# Reading the interface of a minibinder against an arginine phosphatase

The surface covered by the binder was built largely from one long stretch of target loop, where exposed backbone and aromatic rings lay among acidic side chains, with helices on either side. The target was the low molecular weight protein arginine phosphatase from Syntrophoarchaeum. The 63-residue binder met it with two helices and the loop joining them.

Target sequence: MSGKMIVFVCYGNMCRSPMAEGILRSRVDGDIRVLSAGIGAVDGGAHPYAIKAMEELGIDITDHRRRPLERWMVEEASYIFALDEYVYDVLASEFNLSSRLHTLKGFAYGVDEPLGVFDPYGEGLDAFRACRDEIAELIEKAIERGLLDQAVQAHSMQKQH

Starting binder: MSPERRERLIEALRRYIEQPEAYRKNDSNFDPFAPADLTTTYRQRQAEEYQRYRERLEELLAQ

Predicted structure:
Amino acid sequence: MSGKMIVFVCYGNMCRSPMAEGILRSRVDGDIRVLSAGIGAVDGGAHPYAIKAMEELGIDITDHRRRPLERWMVEEASYIFALDEYVYDVLASEFNLSSRLHTLKGFAYGVDEPLGVFDPYGEGLDAFRACRDEIAELIEKAIERGLLDQAVQAHSMQKQH
Amino acid sequence: MSPERRERLIEALRRYIEQPEAYRKNDSNFDPFAPADLTTTYRQRQAEEYQRYRERLEELLAQ
């Protein structure tokens, strides 16, 4: 299967991870699956400020529904990107993920430390806009570091044989 | 740690510590969709994270 899976995980699946999901999905074709989830997700959609901030980029996340990270996602994901250190630590303690688990910022900068993105929850719309812009920058850095190239090439070669 | 990796880590920490002022002011600084006491607790947690990252950055620059 040439379709790799990338999962963004934050706490609530209402602010940072839905924005990351939307941004990366806008950059890839249907061969790469992009999902998001939360470790403390409850029922609901994306935060209204996240929806507004994403709309300003022409990306529609109004259909987003908060969801818990599930075992099948952990088992199938090529990459799991925690949006901050706390989520990273929880995932590392609860699942045996080894080299597939990163923070988005750590991966983007090519560093081992699980650095986080500032969480805009509880802040105004401008904080969401700034968070959106940082996430977009981090996703661009991650793509430049081969996020899409390595996964696609290795999968395609393995698939053909 | 390689010099290149150290430089990237310094850059990542500075990005966090030197966050845009947009996180902190104007009429949209208030999130009407978040409970007030949850907002206060969350800001406290982030201040602790900020302090840890500041200390880490100072550590790296002293090397």

All structures were computed, and each gain or loss in binding reflected a model's assessment of the interface rather than a measurement. Every variant was compared with the parent, the best design up to that point. Mutations always refer to the binder.

## 1. Q19→W and Q46→W

Two tryptophans brought a predicted loss. In the first helix, W19 kept the contact with the target's F118 and reached its A130, C131 and E134. In the second helix, W46 gave up glutamine's hydrogen bond to the backbone of target D119. Extra bulk did not pay overall, though the two effects could not be separated.

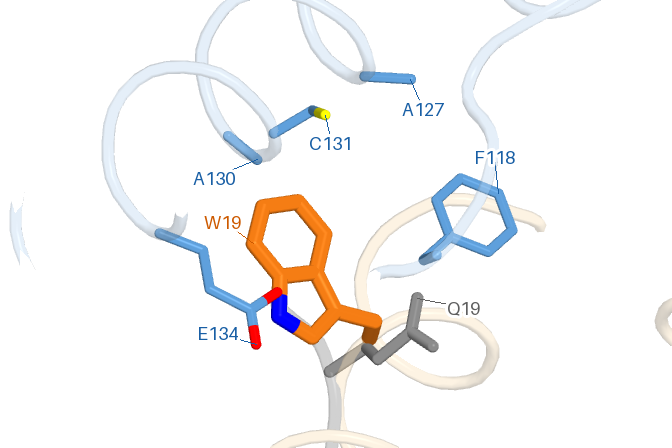
Q19→W beside target F118, A130, C131 and E134, with the old side chain gray, the new one orange and the target's residues blue. These views use one predicted model apiece and draw its polar contacts as dashes; the text goes by what most predictions agree on, which may be fewer bonds.

## 2. R5→V and D31→N

This pair also gave a predicted loss. R5, in the first helix, had formed a salt bridge with target D112, which valine could not do. In the loop, D31 had hydrogen-bonded to the target's H47 and G122 backbone, whereas N31 held no stable contact. The binder's N29, P32 and F33 lost contacts too, suggesting a loosened loop.

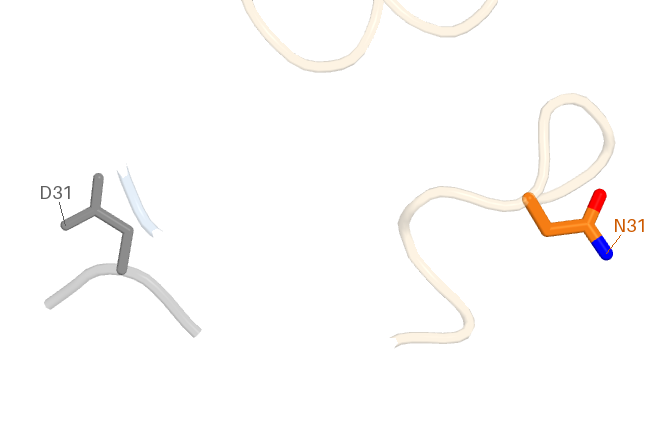
D31→N, with the old binder overlaid on the new pose and no target residue near enough to draw.

## 3. Y23→E and L38→R

The result was a predicted loss. The ring of Y23, in the first helix, had rested against target F118, A127, A130 and C131, while glutamate kept only A130. R38, in the second helix, made closer contact with target Y121. Trading a ring for a charge on a mostly nonpolar patch was the likelier cost.

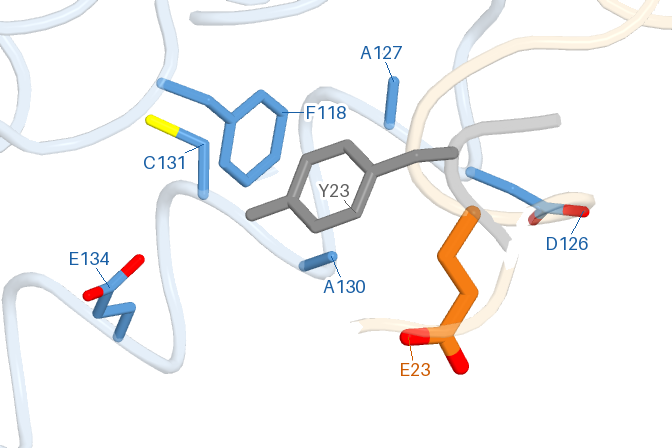
Y23→E with target F118, A127, A130 and C131.

## 4. A12→P and P32→L

A large predicted loss followed, and the model could no longer place the binder reliably. A12 had nestled against the target's K105 and Y109, and the loop's P32 against target Y49. Proline may have distorted the first helix, while removing one may have slackened the loop.

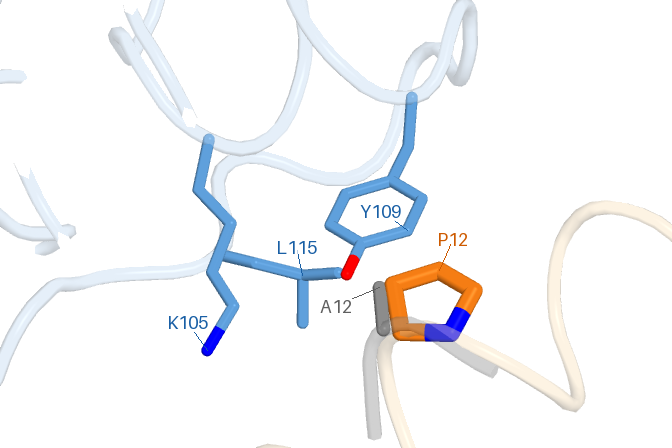
A12→P near target K105, Y109 and L115.

## 5. N29→G, Q46→V and Y53→D

These mutations caused a large predicted loss, leaving the binding mode uncertain. The original residues had hydrogen-bonded to the target backbone at G124, D119 and G116, respectively. Y53, in the second helix, had also covered target L115. Aspartate there would put a short, charged group near target E85, one plausible cause among several.

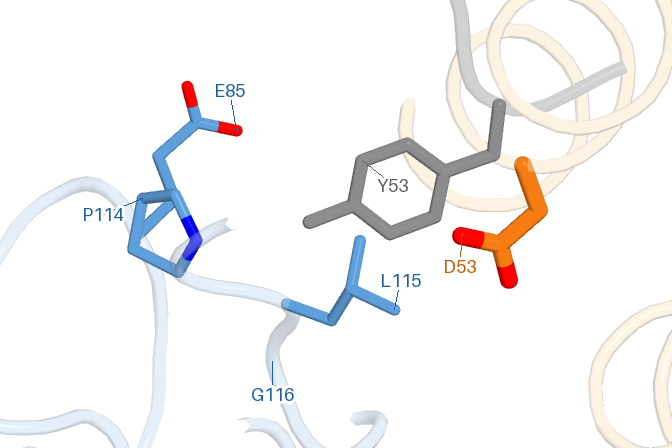
Y53→D, overlaid on the parent's pose, with target E85, L115 and G116.

## 6. Y16→E

This mutation alone produced a large predicted loss. Y16, in the first helix, had lain across the target's G116 and F118, and without it no dependable complex emerged. A flat ring presumably suited this spot, where glutamate offered less surface and a charge that was costly to bury.

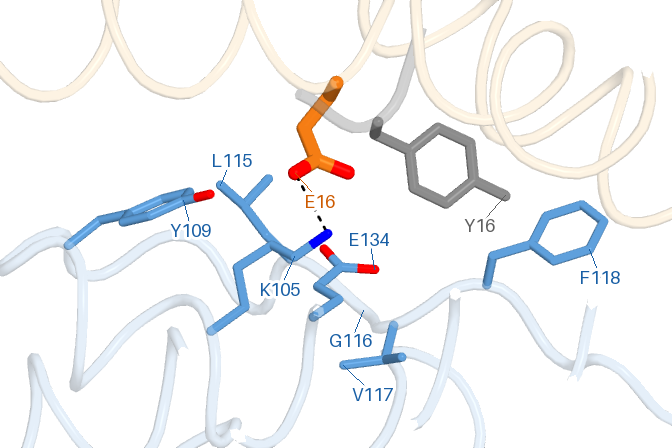
Y16→E with target L115, G116, V117 and F118.

## 7. N29→G, D31→M and R52→E

The predicted loss was large, with no convincing placement of the binder. Methionine could not reproduce D31's hydrogen bonds, and glycine probably made the loop more flexible. In the second helix, R52 had paired with target E85, so reversing its charge may have turned attraction into repulsion.

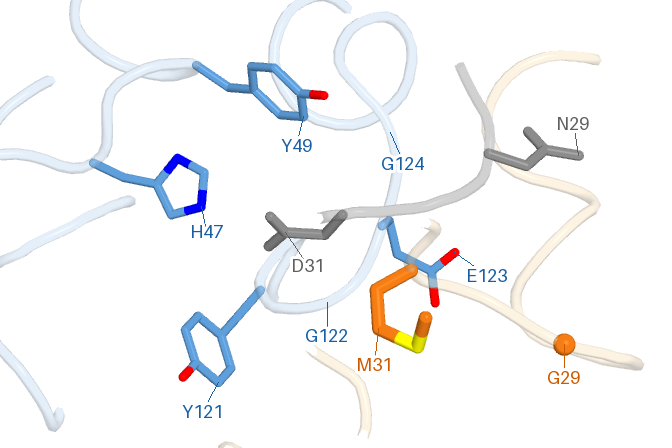
D31→M and N29→G, overlaid on the parent's pose, near target H47, G122, E123 and G124.

## 8. A12→V and R45→I

Here too came a large predicted loss, and the docking became unreliable. R45, in the second helix, had only grazed target Y86, whereas A12 had sat snugly against the target's K105 and Y109. Crowding by the branched valine seemed the more likely explanation.

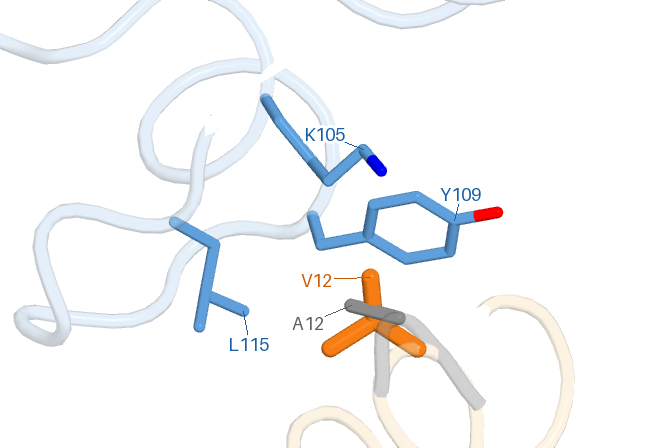
A12→V facing target K105, Y109 and L115.

## 9. R5→M, L13→W and Q19→N

Three mutations in the first helix led to a large predicted loss. Methionine removed the charge that paired with target D112, tryptophan added bulk beside target L115, and asparagine shortened the reach toward target F118. With no trustworthy structure, the cause remained unresolved.

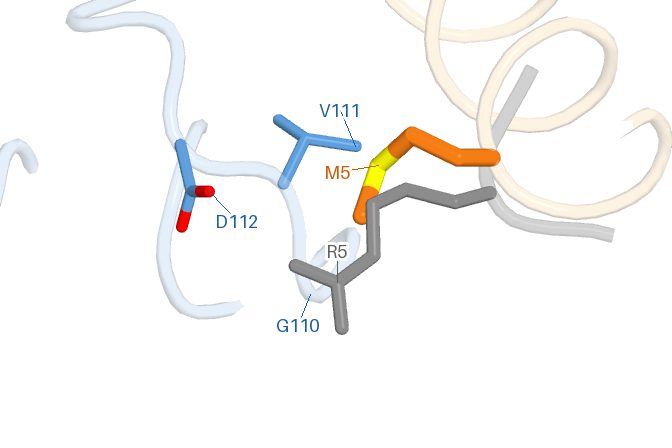
R5→M beside target G110, V111 and D112.

## 10. L9→N, F33→I and Q46→H

This combination suffered a large predicted loss, and its position on the target was unclear. L9, in the first helix, had touched target V111, E113 and L115, a partly greasy site probably ill suited to asparagine. The loop also lost the ring lying against target H47, P48 and Y49, and histidine replaced a hydrogen bond partner of target D119.

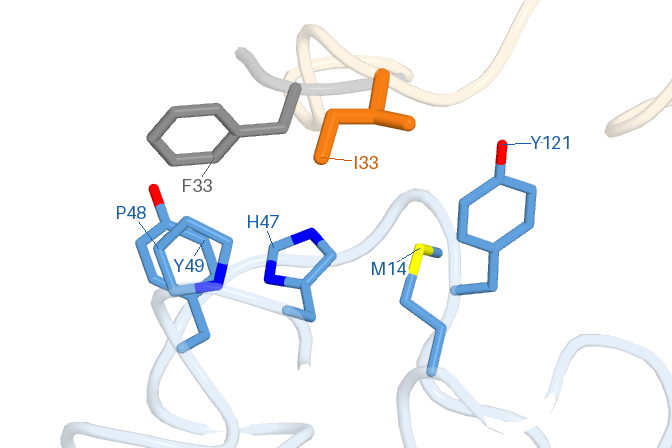
F33→I with target H47, P48 and Y49.

## 11. T39→M

Methionine left predicted binding essentially unchanged. From the second helix, it kept threonine's contact with target G122 and added target Y121. The additional contact brought no evident benefit, and the starting design remained the parent.

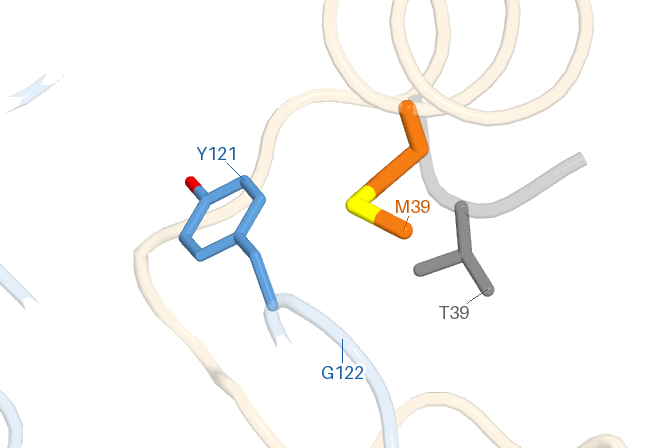
T39→M next to target Y121 and G122.

## 12. R5→E, P20→Y and Y42→R

Together these delivered a predicted gain and became the new parent. In the first helix, Y20 reached target F118, which proline had not steadily touched. In the second, R42 replaced a glancing tyrosine, forming a salt bridge with target D119 and leaning on target Y121. E5 traded the bridge to target D112 for contact with target V111, so that bridge was apparently dispensable. No single mutation could take the credit.

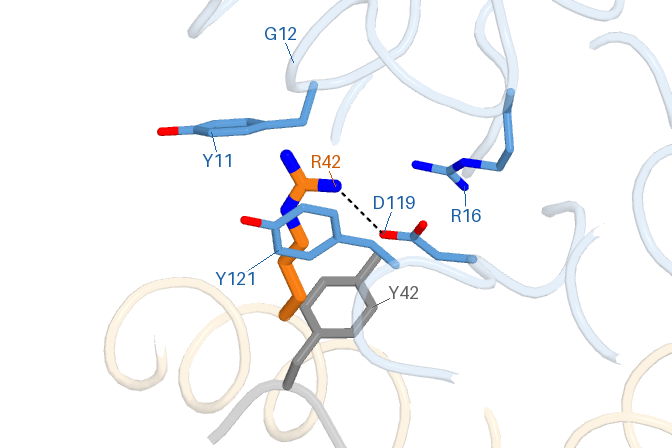
Y42→R with target R16, D119 and Y121.

## 13. F33→S and L38→P

Neither gain nor loss was predicted, and the parent stayed. Serine abandoned the ring's contacts with target H47, P48 and Y49, proline lost a faint touch on target Y121, and D31 lost its hydrogen bonds. The contacts did not explain this tolerance, but they cautioned against calling the loop essential.

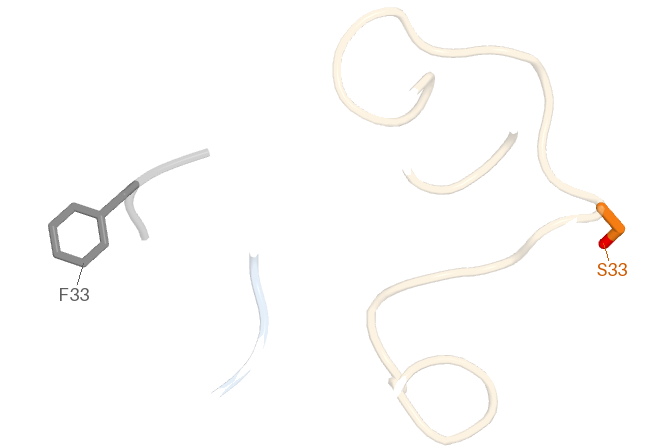
F33→S, with the old binder overlaid on the new pose and no target residue within drawing range.

## 14. E11→L and L13→Y

Predicted binding held about level, so the pair was not kept. Y13 made fuller contact with target L115 and hydrogen-bonded to target E113, while L11 only brushed the target's Y109, where glutamate had rested. These shifts along the first helix may have offset each other.

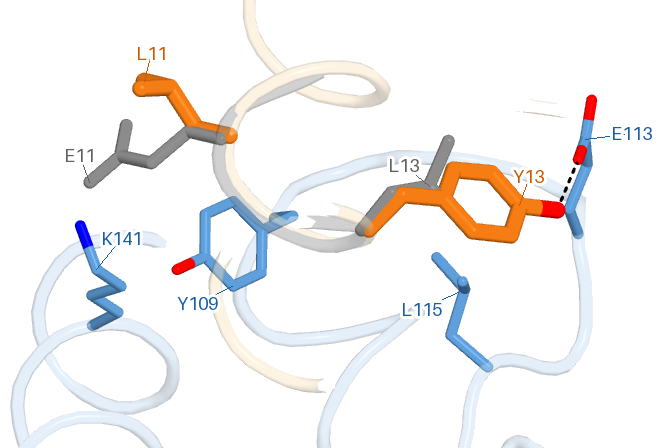
L13→Y and E11→L with target Y109, E113 and L115.

## 15. R42→E

Reversing this charge made little predicted difference, and R42 was retained. The salt bridge with target D119 gave way to two neighboring acids, and the contact with target Y121 disappeared. That argued against the bridge as the main source of the gain in variant 12.

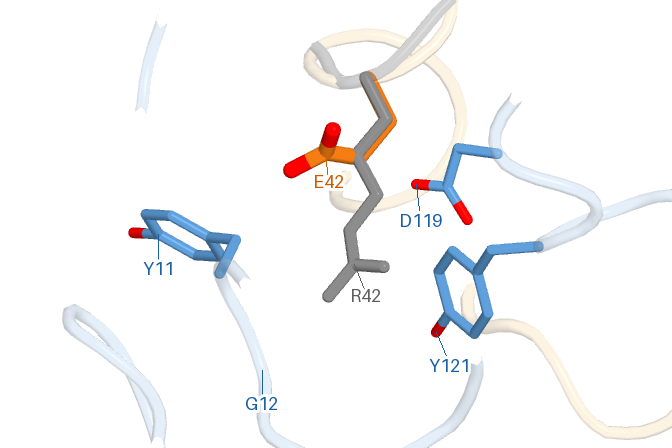
R42→E near target D119 and Y121.

## 16. A12→G

Removing one methyl group yielded a predicted gain, and G12 was carried forward. Alanine's side-chain contacts with target K105 and Y109 vanished, but the backbone hydrogen bond to K105 survived, and the binder's L13 settled against target L115. Glycine probably let the helix sit closer, consistent with the losses in variants carrying proline or valine here.

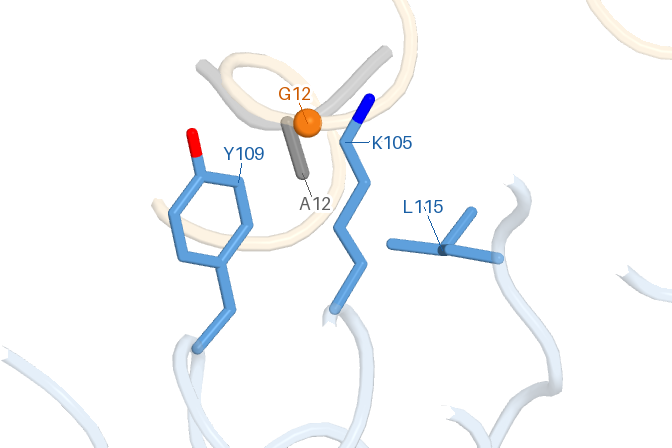
A12→G with target K105, Y109 and L115.

## 17. P35→D and Q46→S

This pair earned a predicted gain and became the parent. In the loop, P35 had skimmed target Y121, whereas D35 hydrogen-bonded to it through its own backbone, which, unlike proline's, carries an amide hydrogen. S46 lost the bond to target D119 and scarcely reached target F118. The new bond or the smaller side chain may have helped, but neither mutation was tested alone.

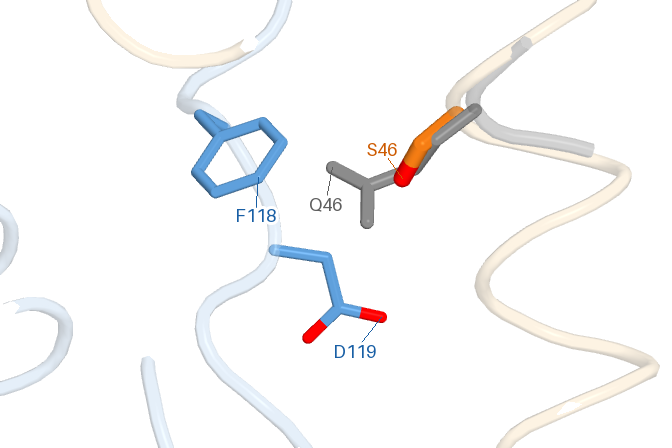
Q46→S beside target F118 and D119.

## 18. E49→M

No appreciable change was predicted, and the mutation was dropped. E49, in the second helix, had sat near the target's acidic D84 and E85, and methionine contacted both without that like charge. The apparent repulsion had perhaps cost little.

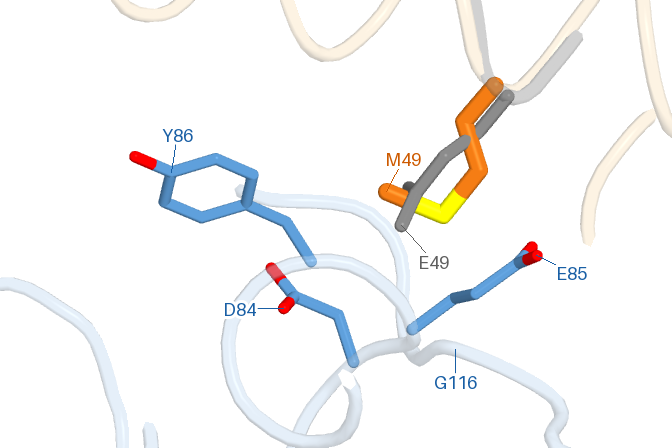
E49→M with target D84, E85 and Y86.

## What the predictions favored

The best design was variant 17, carrying R5→E, A12→G, P20→Y, P35→D, Y42→R and Q46→S. It showed a large predicted gain over the start, with a confidently modelled interface.

Final binder: MSPEERERLIEGLRRYIEQYEAYRKNDSNFDPFADADLTTTRRQRSAEEYQRYRERLEELLAQ

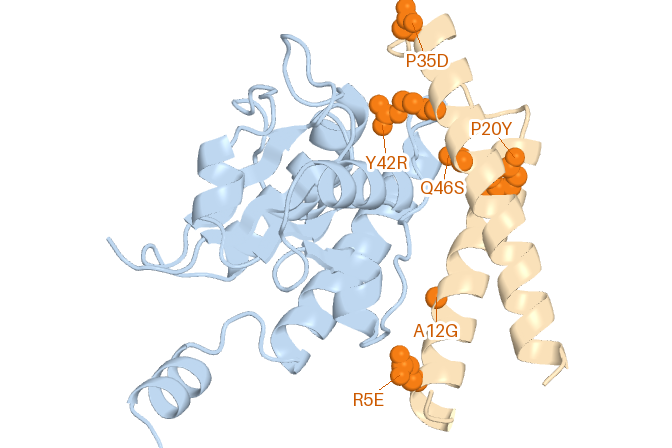
The whole final complex, with the target pale blue, the binder pale orange and side chains that differ from the start as orange spheres.

The predictions favored aromatic rings around the target's F118, most clearly binder Y16, with Y20 and Y23 supported only by combined mutations. They favored glycine at binder position 12, opposite target K105 and Y109. The best design also kept L9, L13 and Y53 around target L115, and R43, R52 and R56 paired with target E123, E85 and E113, though none was tested alone. D35 and a small S46 worked as a pair, while positions 33, 39, 42 and 49 tolerated substitutions.

Above all, the predictions argued against replacing the ring at binder position 16 with an acid and, less directly, against doing so at 23 or 53 or enlarging position 12. For this target, they favored a close fit and aromatic cover of the nonpolar patch over extra bulk or any one salt bridge tested.